Interviewer: How does a nanobody grip a surface where small greasy side chains lie among arginines and acids? That is the problem at this site on an S26 family signal peptidase from the Terrabacteria group.

The target is: MTDRIENVLASEGLFVNTTAGVSMWPMLRDRRDVIVIRPLRDGERLKIGDVPLYRDGDRYVLHRVVGVHDGWYAIRGDNCLPTERVPNDRILGVLCEFHRGARRVNVESRGYRMYWRFWLAVWPVRKLWKLVHGGLLGLRP

The starting nanobody is: QVQLQESGGGLVQAGGSLRLSCAASGSILSTNPVGWYRQAPGKQREFVAISPPESPIYAGSVKGRFTISRDNAKNTVYLQMNSLEPEDTAVYYCNVLRSDEIYWGQGTQVTVSA

This is the structural model for those sequences.
């Protein structure tokens, strides 16, 4: 018997699993750390720093809100260069807790809030570093 | 096609123990996280435990009493349930997420008598 993640969220009120890939590194490691996703409450709006689960075609993506607009969000993975425009109706749920190894982190905690505010604040430095390393690795004759 | 089969349920007195098994064809359980959920009569299905490659995660109500483990050679995941209480009575399901779909087993009944 198979089921889609949005159906589990609707019926169980919670979705718990690991993630694949490195797009939310350093917060989440590939296939090691556990995420806990809840559905949005009626009328809930995401804020900068929230980490929604959203659908992109046949894929599910878990990235961070970096901008809030009327009808859509600007969303970017913590380890990614592109910022995506994601309409409100593609949001399936939002991260409420994660486990980095044995350490449980609630997204409302002060330490977590300091982490992502810092991570976003240093984005210009991180962007430059990725462009320089991408250029060096991909263009060295 | 992923097919999962739970086993090991049964009737046990409060304070007793049971070990549930979740078996699958192929290597899917050794390469993917395996979750355990339960559904008591008249209630919604609820999270019990998940076994990622590193550290298992448990629901608060079962933490310290339940232990999840793997046998990759047999492609089987176990849920050891100790100090069982009547509130643990439910149908227990295992699941796995693969290719953005969640595969469920058929379930195994656990009944804990006072």
């Amino acid at each position: 018997m198979t089921d889609r993640i949005e159906n589990v969220l609707a019926s169980e009120g919670l979705f718990v699993n690991t993630t694949a890939g490195v797009s939310m590194w350093p917060m989440l490691r590939d296939r090691r750390d556990v995420i806990v996703i809840r559905p949005l409450r009626d009328g809930e709006r995401l804020k900068i720093g929230d980490v929604p689960l959203y659908r992109d075609g046949d894929r599910y993506v878990l990235h961070r809100v970096v901008g809030v607009h009327d009808g859509w969000y600007a969303i970017r993975g913590d380890n990614c260069l592109p910022t995506e425009r994601v309409p409100n109706d593609r949001i399936l749920g939002v991260l409420c807790e994660f486990h980095r190894g044995a350490r449980r982190v609630n997204v409302e905690s002060r330490g977590y809030r300091m982490y992502w505010r810092f991570w976003l604040a240093v984005w210009p430095v991180r962007k430059l570093w990725k462009l320089v390393h991408g250029g060096l690795l991909g263009l060295r004759p | 096609q992923v097919q999962l089969q739970e086993s090991g349920g049964g009737l046990v007195q409060a304070g007793g123990s049971l070990r549930l098994s979740c078996a699958a064809s192929g290597s899917i359980l050794s390469t993917n996280p395996v979750g355990w959920y339960r559904q008591a009569p008249g209630k919604q299905r609820e999270f019990v435990a998940i076994s990622p490659p590193e550290s298992p995660i448990y629901a608060g109500s079962v933490k310290g009493r339940f232990t999840i483990s793997r046998d990759n050679a047999k492609n089987t995941v176990y849920l050891q349930m100790n100090s069982l209480e009547p509130e643990d009575t439910a149908v227990y399901y295992c699941n796995v997420l693969r290719s953005d779909e969640i595969y469920w087993g058929q379930g195994t009944q656990v009944t804990v008598s006072a």

Designer: It has to cover the nonpolar parts without stranding charges away from water. All the structures and outcomes here are computed, and none is measured. Numbering runs sequentially along each chain, without an antibody scheme. Each mutant is compared with the baseline, the best nanobody so far, which at the outset has no reliable docked position.

Interviewer: What does p.Pro52Phe do in CDR2?

Designer: Predicted affinity is lower. A large aromatic replaces a compact ring, but neither version docks reliably, so contacts offer no explanation.

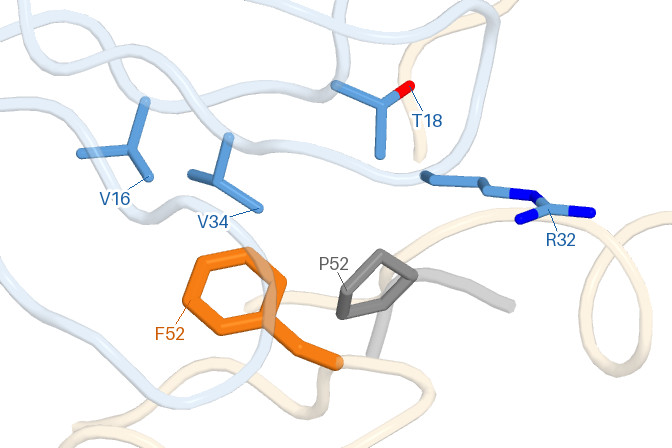
The p.Pro52Phe site with target Val16, Thr18, Arg32 and Val34; in close-ups the old side chain is gray, the new one orange and target residues blue. Throughout, dashed lines are the polar contacts of just the one model drawn; the text follows the consensus of the predictions, so the two can differ.

Interviewer: And p.Tyr103Glu in CDR3?

Designer: It is computed to be unfavorable. An aromatic gives way to an acid, again with no trustworthy pose to interpret.

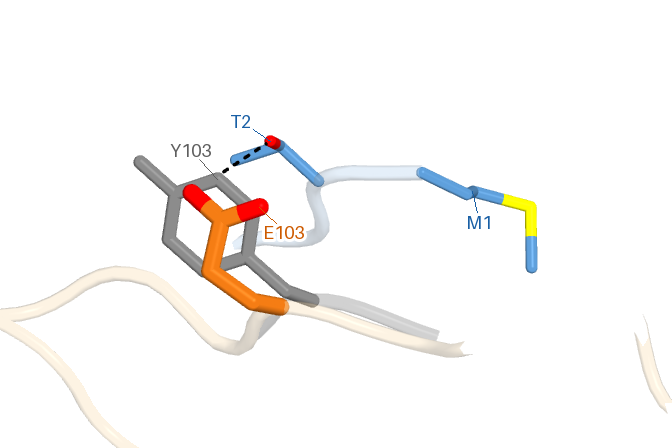
The p.Tyr103Glu site with target Met1 and Thr2.

Interviewer: How about p.Ile50Thr in CDR2?

Designer: Predicted affinity is lower. Threonine keeps the branching but is smaller and more polar. The binding position stays uncertain.

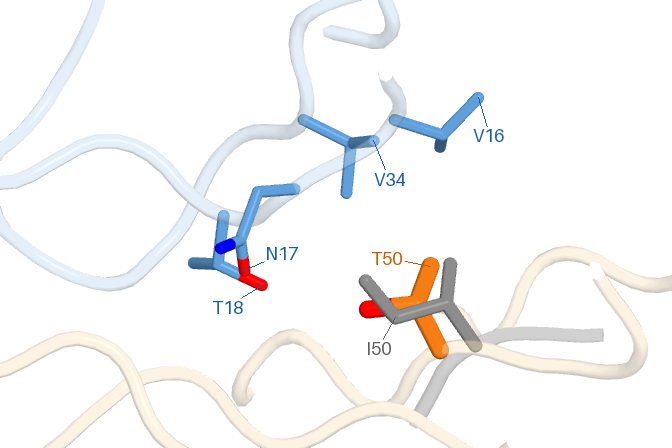
The p.Ile50Thr site with target Val16, Asn17, Thr18 and Val34.

Interviewer: And p.Ile50Pro?

Designer: That is also computed to be unfavorable. Proline constrains the backbone and removes its amide hydrogen, though without a dependable pose the cause is unclear.

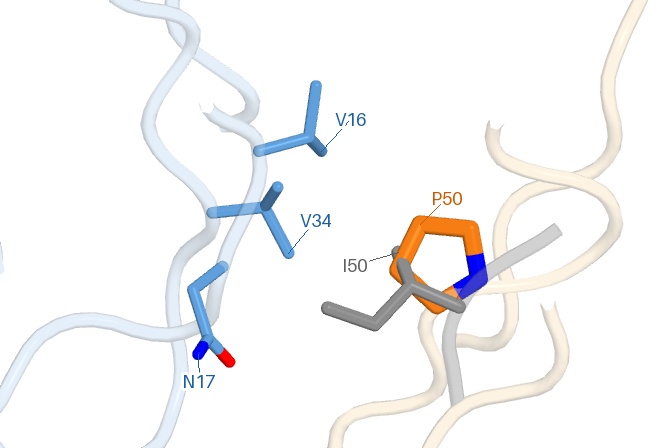
The p.Ile50Pro site with target Val16, Asn17 and Val34.

Interviewer: What comes of p.Ile57Leu in CDR2?

Designer: Predicted affinity is higher, and this becomes the baseline. The complex now takes a defined shape, with Leu57 against target Val34 and His99. Leucine branches farther from the backbone than isoleucine, which may fit this patch better.

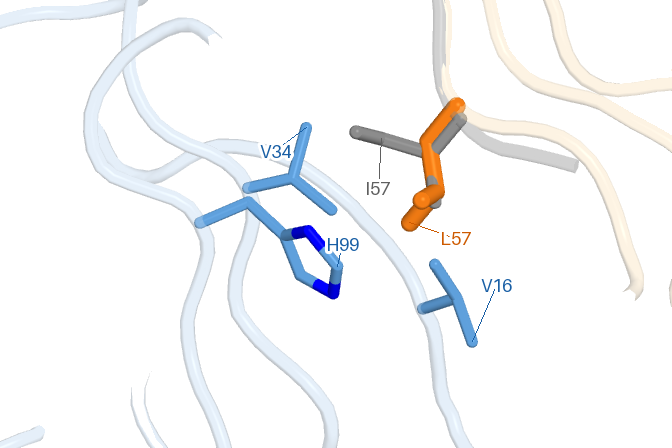
The p.Ile57Leu site with target Val16, Val34 and His99.

Interviewer: On that baseline, what about p.Ile50Val?

Designer: Predicted affinity is much lower. Ile50 rests on target Val16, Asn17 and Val34, while the valine mutant has no reliable pose. With threonine and proline also faring worse, the position seems to need isoleucine's full nonpolar reach.

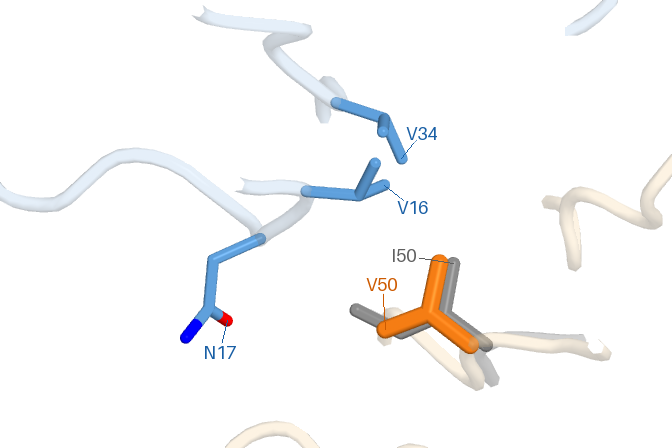
The p.Ile50Val site with target Val16, Asn17 and Val34.

Interviewer: And p.Leu57Ser?

Designer: It is computed to be strongly unfavorable, and docking becomes uncertain. A small hydroxyl side chain probably cannot replace leucine's cover over target Val34 and His99.

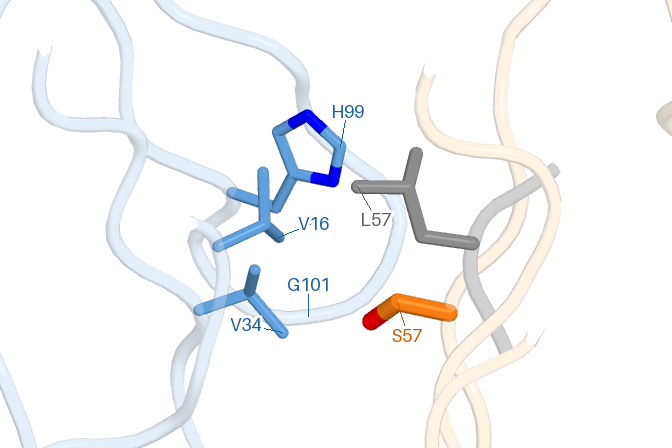
The p.Leu57Ser site with target Val16, Val34, His99 and Gly101.

Interviewer: How does p.Leu97Met fare in CDR3?

Designer: Predicted affinity is far lower. Leu97 lies against target Ile5 and Asn17, but with methionine no clear pose remains. Both are nonpolar, so methionine's slimmer, more flexible chain may be the difficulty.

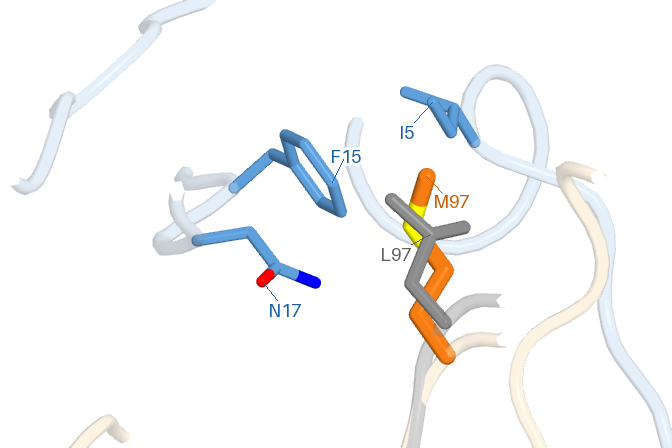
The p.Leu97Met site with target Ile5, Phe15 and Asn17.

Interviewer: What about p.Leu97Tyr with p.Glu101Tyr, both in CDR3?

Designer: The pair is computed to be favorable, and both carry forward. Tyr97 keeps leucine's partners and adds target Phe15. Glu101 only grazes target Thr2, Asp3 and Arg4, whereas Tyr101 settles against Arg4. Nanobody Asp100 gains a backbone hydrogen bond to target Arg4 and contact with Arg59, while nanobody Pro53 loses its packing on target Arg31. The broad rings plausibly cover more surface, but neither mutation can take the credit alone.

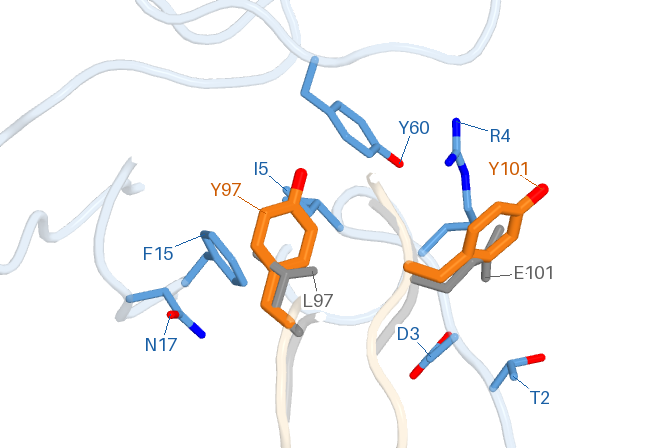
The p.Leu97Tyr and p.Glu101Tyr sites with target Thr2, Asp3, Arg4, Ile5, Phe15, Asn17 and Tyr60.

Interviewer: What happens with p.Pro33Ile in CDR1?

Designer: Predicted affinity is much lower. Pro33 sits against target Thr18, and the isoleucine mutant cannot be placed with confidence. There may be too little room for a bulky branch.

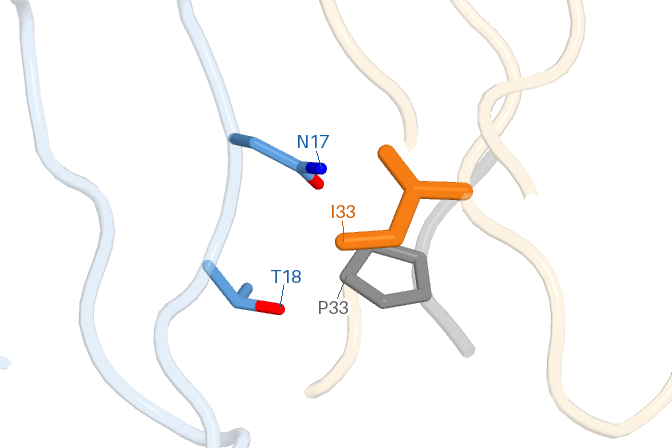
The p.Pro33Ile site with target Asn17 and Thr18.

Interviewer: And p.Pro53Ile in CDR2?

Designer: It is computed to be unfavorable. Proline merely brushes target Arg31 and Arg32, while isoleucine packs against Arg31, and nanobody Leu57 regains contact with target Val34. Those gains don't explain the result. Perhaps the loop benefits from proline's rigidity.

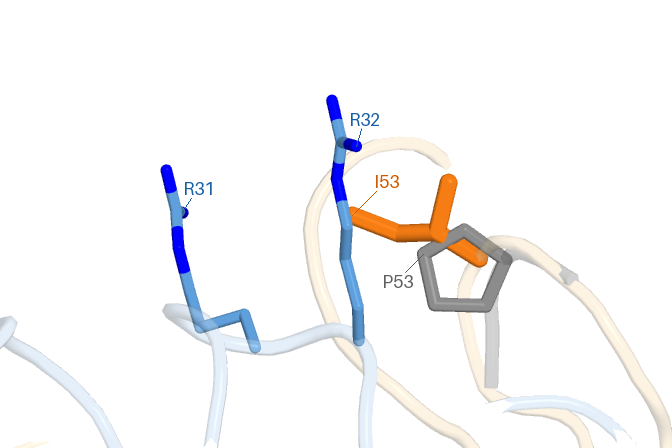
The p.Pro53Ile site with target Arg31 and Arg32.

Interviewer: What does p.Tyr101Asp do?

Designer: Predicted affinity is far lower. In place of tyrosine's packing on target Arg4, aspartate forms a salt bridge with it and touches Thr2. Nanobody Gln44 also gains contact with target Glu12, but nanobody Asp100 loses its hydrogen bond to the backbone of target Tyr60. The salt bridge may not repay the cost of shedding water and placing another acid near nanobody Asp100 and target Asp3.

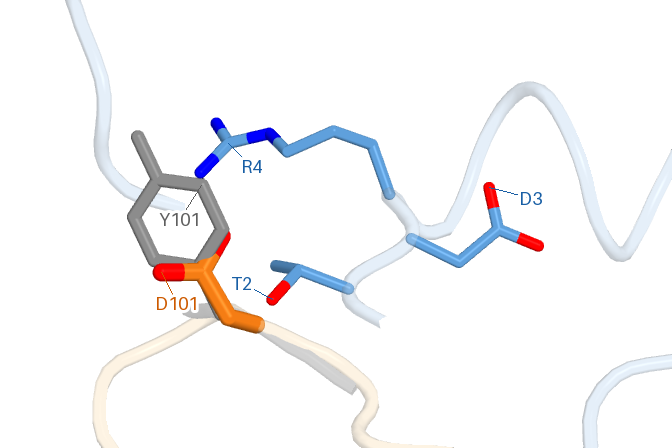
The p.Tyr101Asp site with target Thr2, Asp3 and Arg4.

Interviewer: And p.Tyr101Ile?

Designer: Predicted affinity is essentially unchanged, so tyrosine stays. Isoleucine trades contact with target Arg4 for Thr2. Uncharged bulk appears to be enough here, with or without a ring.

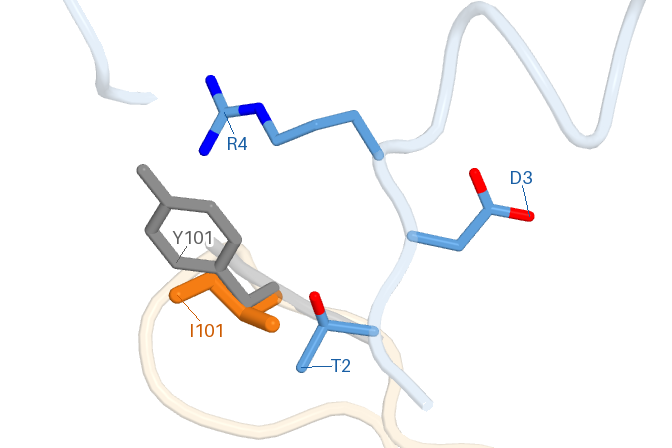
The p.Tyr101Ile site with target Thr2, Asp3 and Arg4.

Interviewer: How about p.Pro33Ala?

Designer: It is computed to be strongly favorable and joins the baseline. Where proline presses on target Thr18, alanine only skims Asn17 and Thr18, and the framework's Gln44 and Trp104 gain contact with target Glu12. Given isoleucine's result, a small side chain may let the whole nanobody seat better. The Gln44 contact alone is an unlikely explanation, since it also appears with p.Tyr101Asp.

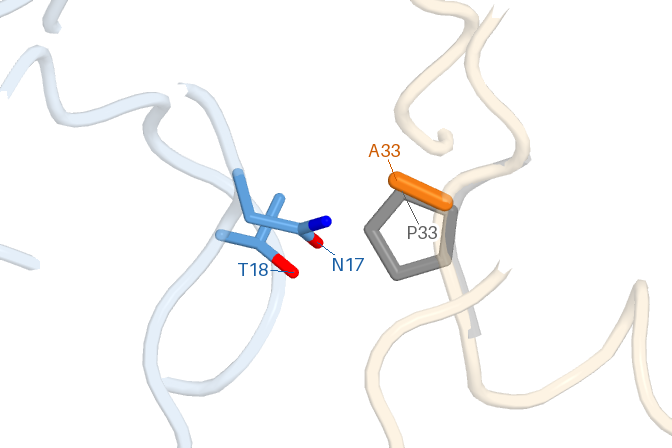
The p.Pro33Ala site with target Asn17 and Thr18.

Interviewer: What about p.Leu29Phe with p.Asn32Tyr in CDR1?

Designer: The pair is computed to be about neutral and is not kept. Nanobody position 29 makes no lasting contact either way. Tyr32 reaches target Arg31, which asparagine does not. Nanobody Thr31 also meets that arginine, and nanobody Tyr101 meets target Thr2, all without apparent benefit.

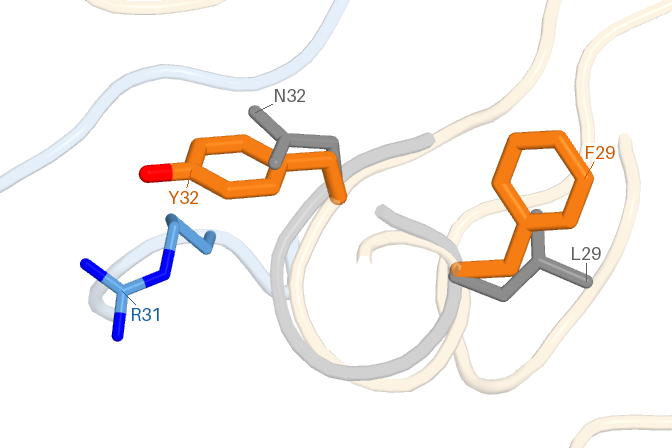
The p.Asn32Tyr and p.Leu29Phe sites with target Arg31.

Interviewer: And p.Leu29Phe with CDR2's p.Tyr58Phe?

Designer: Predicted affinity hardly moves, and the baseline stands. Neither position steadily touches the target before or after, which probably explains the tolerance.

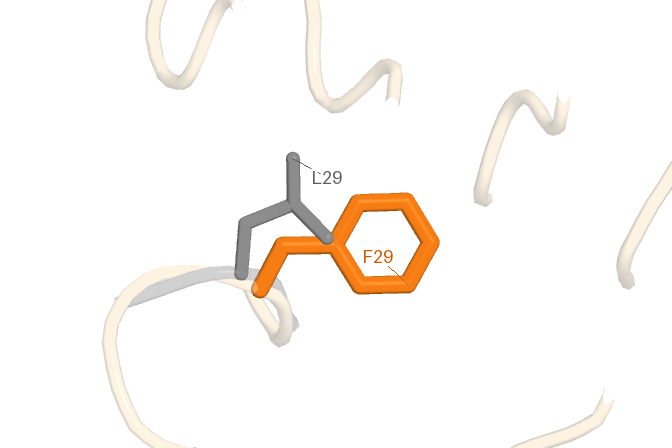
The p.Leu29Phe site, with no target residue close enough to draw.

Interviewer: What comes of p.Pro52Ile with p.Tyr97Lys?

Designer: Predicted affinity is much lower. In the baseline, Pro52 contacts target Val34, and Tyr97 spans target Ile5, Phe15, Asn17 and Tyr60. The mutant has no dependable pose. A charge in that largely nonpolar patch could be costly, but so could reshaping CDR2, and the two effects can't be separated.

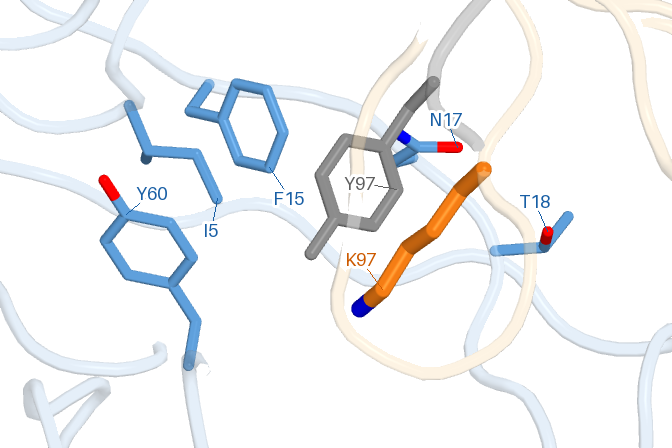
The p.Tyr97Lys site with target Ile5, Phe15, Asn17, Thr18 and Tyr60.

Interviewer: And p.Asn32Tyr alone?

Designer: It is computed to be roughly neutral, so asparagine, which has no steady contact, stays. Tyrosine just grazes target Arg31, and nanobody Thr31 packs against that arginine. Extra contact there seems to add little.

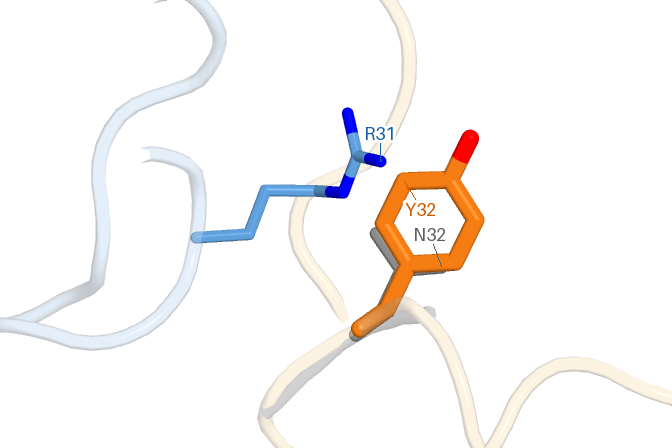
The p.Asn32Tyr site with target Arg31.

Interviewer: Which design is best overall?

Designer: The one carrying p.Pro33Ala, p.Ile57Leu, p.Leu97Tyr and p.Glu101Tyr. Its predicted affinity is far higher than the starting nanobody's, and its interface is modelled with confidence.

Its sequence is: QVQLQESGGGLVQAGGSLRLSCAASGSILSTNAVGWYRQAPGKQREFVAISPPESPLYAGSVKGRFTISRDNAKNTVYLQMNSLEPEDTAVYYCNVYRSDYIYWGQGTQVTVSA

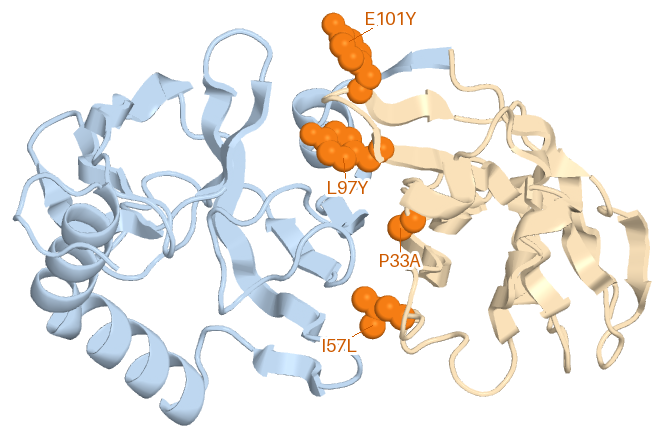
The whole final complex, with the target pale blue, the nanobody pale orange and side chains that differ from the start as orange spheres.

Interviewer: So what does this target want from a binder?

Designer: The predictions favor closely fitted nonpolar side chains on its strand residues. In CDR2, that means Ile50 over target Val16, Asn17 and Val34, Pro52 on target Val34, and Leu57 by target His99. In CDR3, Tyr97 covers target Ile5, Phe15, Asn17 and Tyr60, while Ile102 packs on target Ile5, Val8 and Phe15. Nanobody position 101 suits uncharged bulk, and position 33 does best with a small alanine.

Polar contacts complete the modelled interface, though their individual worth is untested. Nanobody Arg45 forms a salt bridge with target Glu12, and nanobody Glu54 pairs with target Arg29 and Arg32. The nanobody's Asp100 hydrogen-bonds to target Arg4 and Tyr60, and its Ile102 and Trp104 bond backbone to backbone with target Asp3 and Met1, respectively.

On the nanobody, the predictions argue against shrinking position 50 or 57, replacing the prolines at 52 and 53 with bulkier residues, and using isoleucine at 33, methionine at 97 or aspartate at 101, even when that aspartate makes a salt bridge.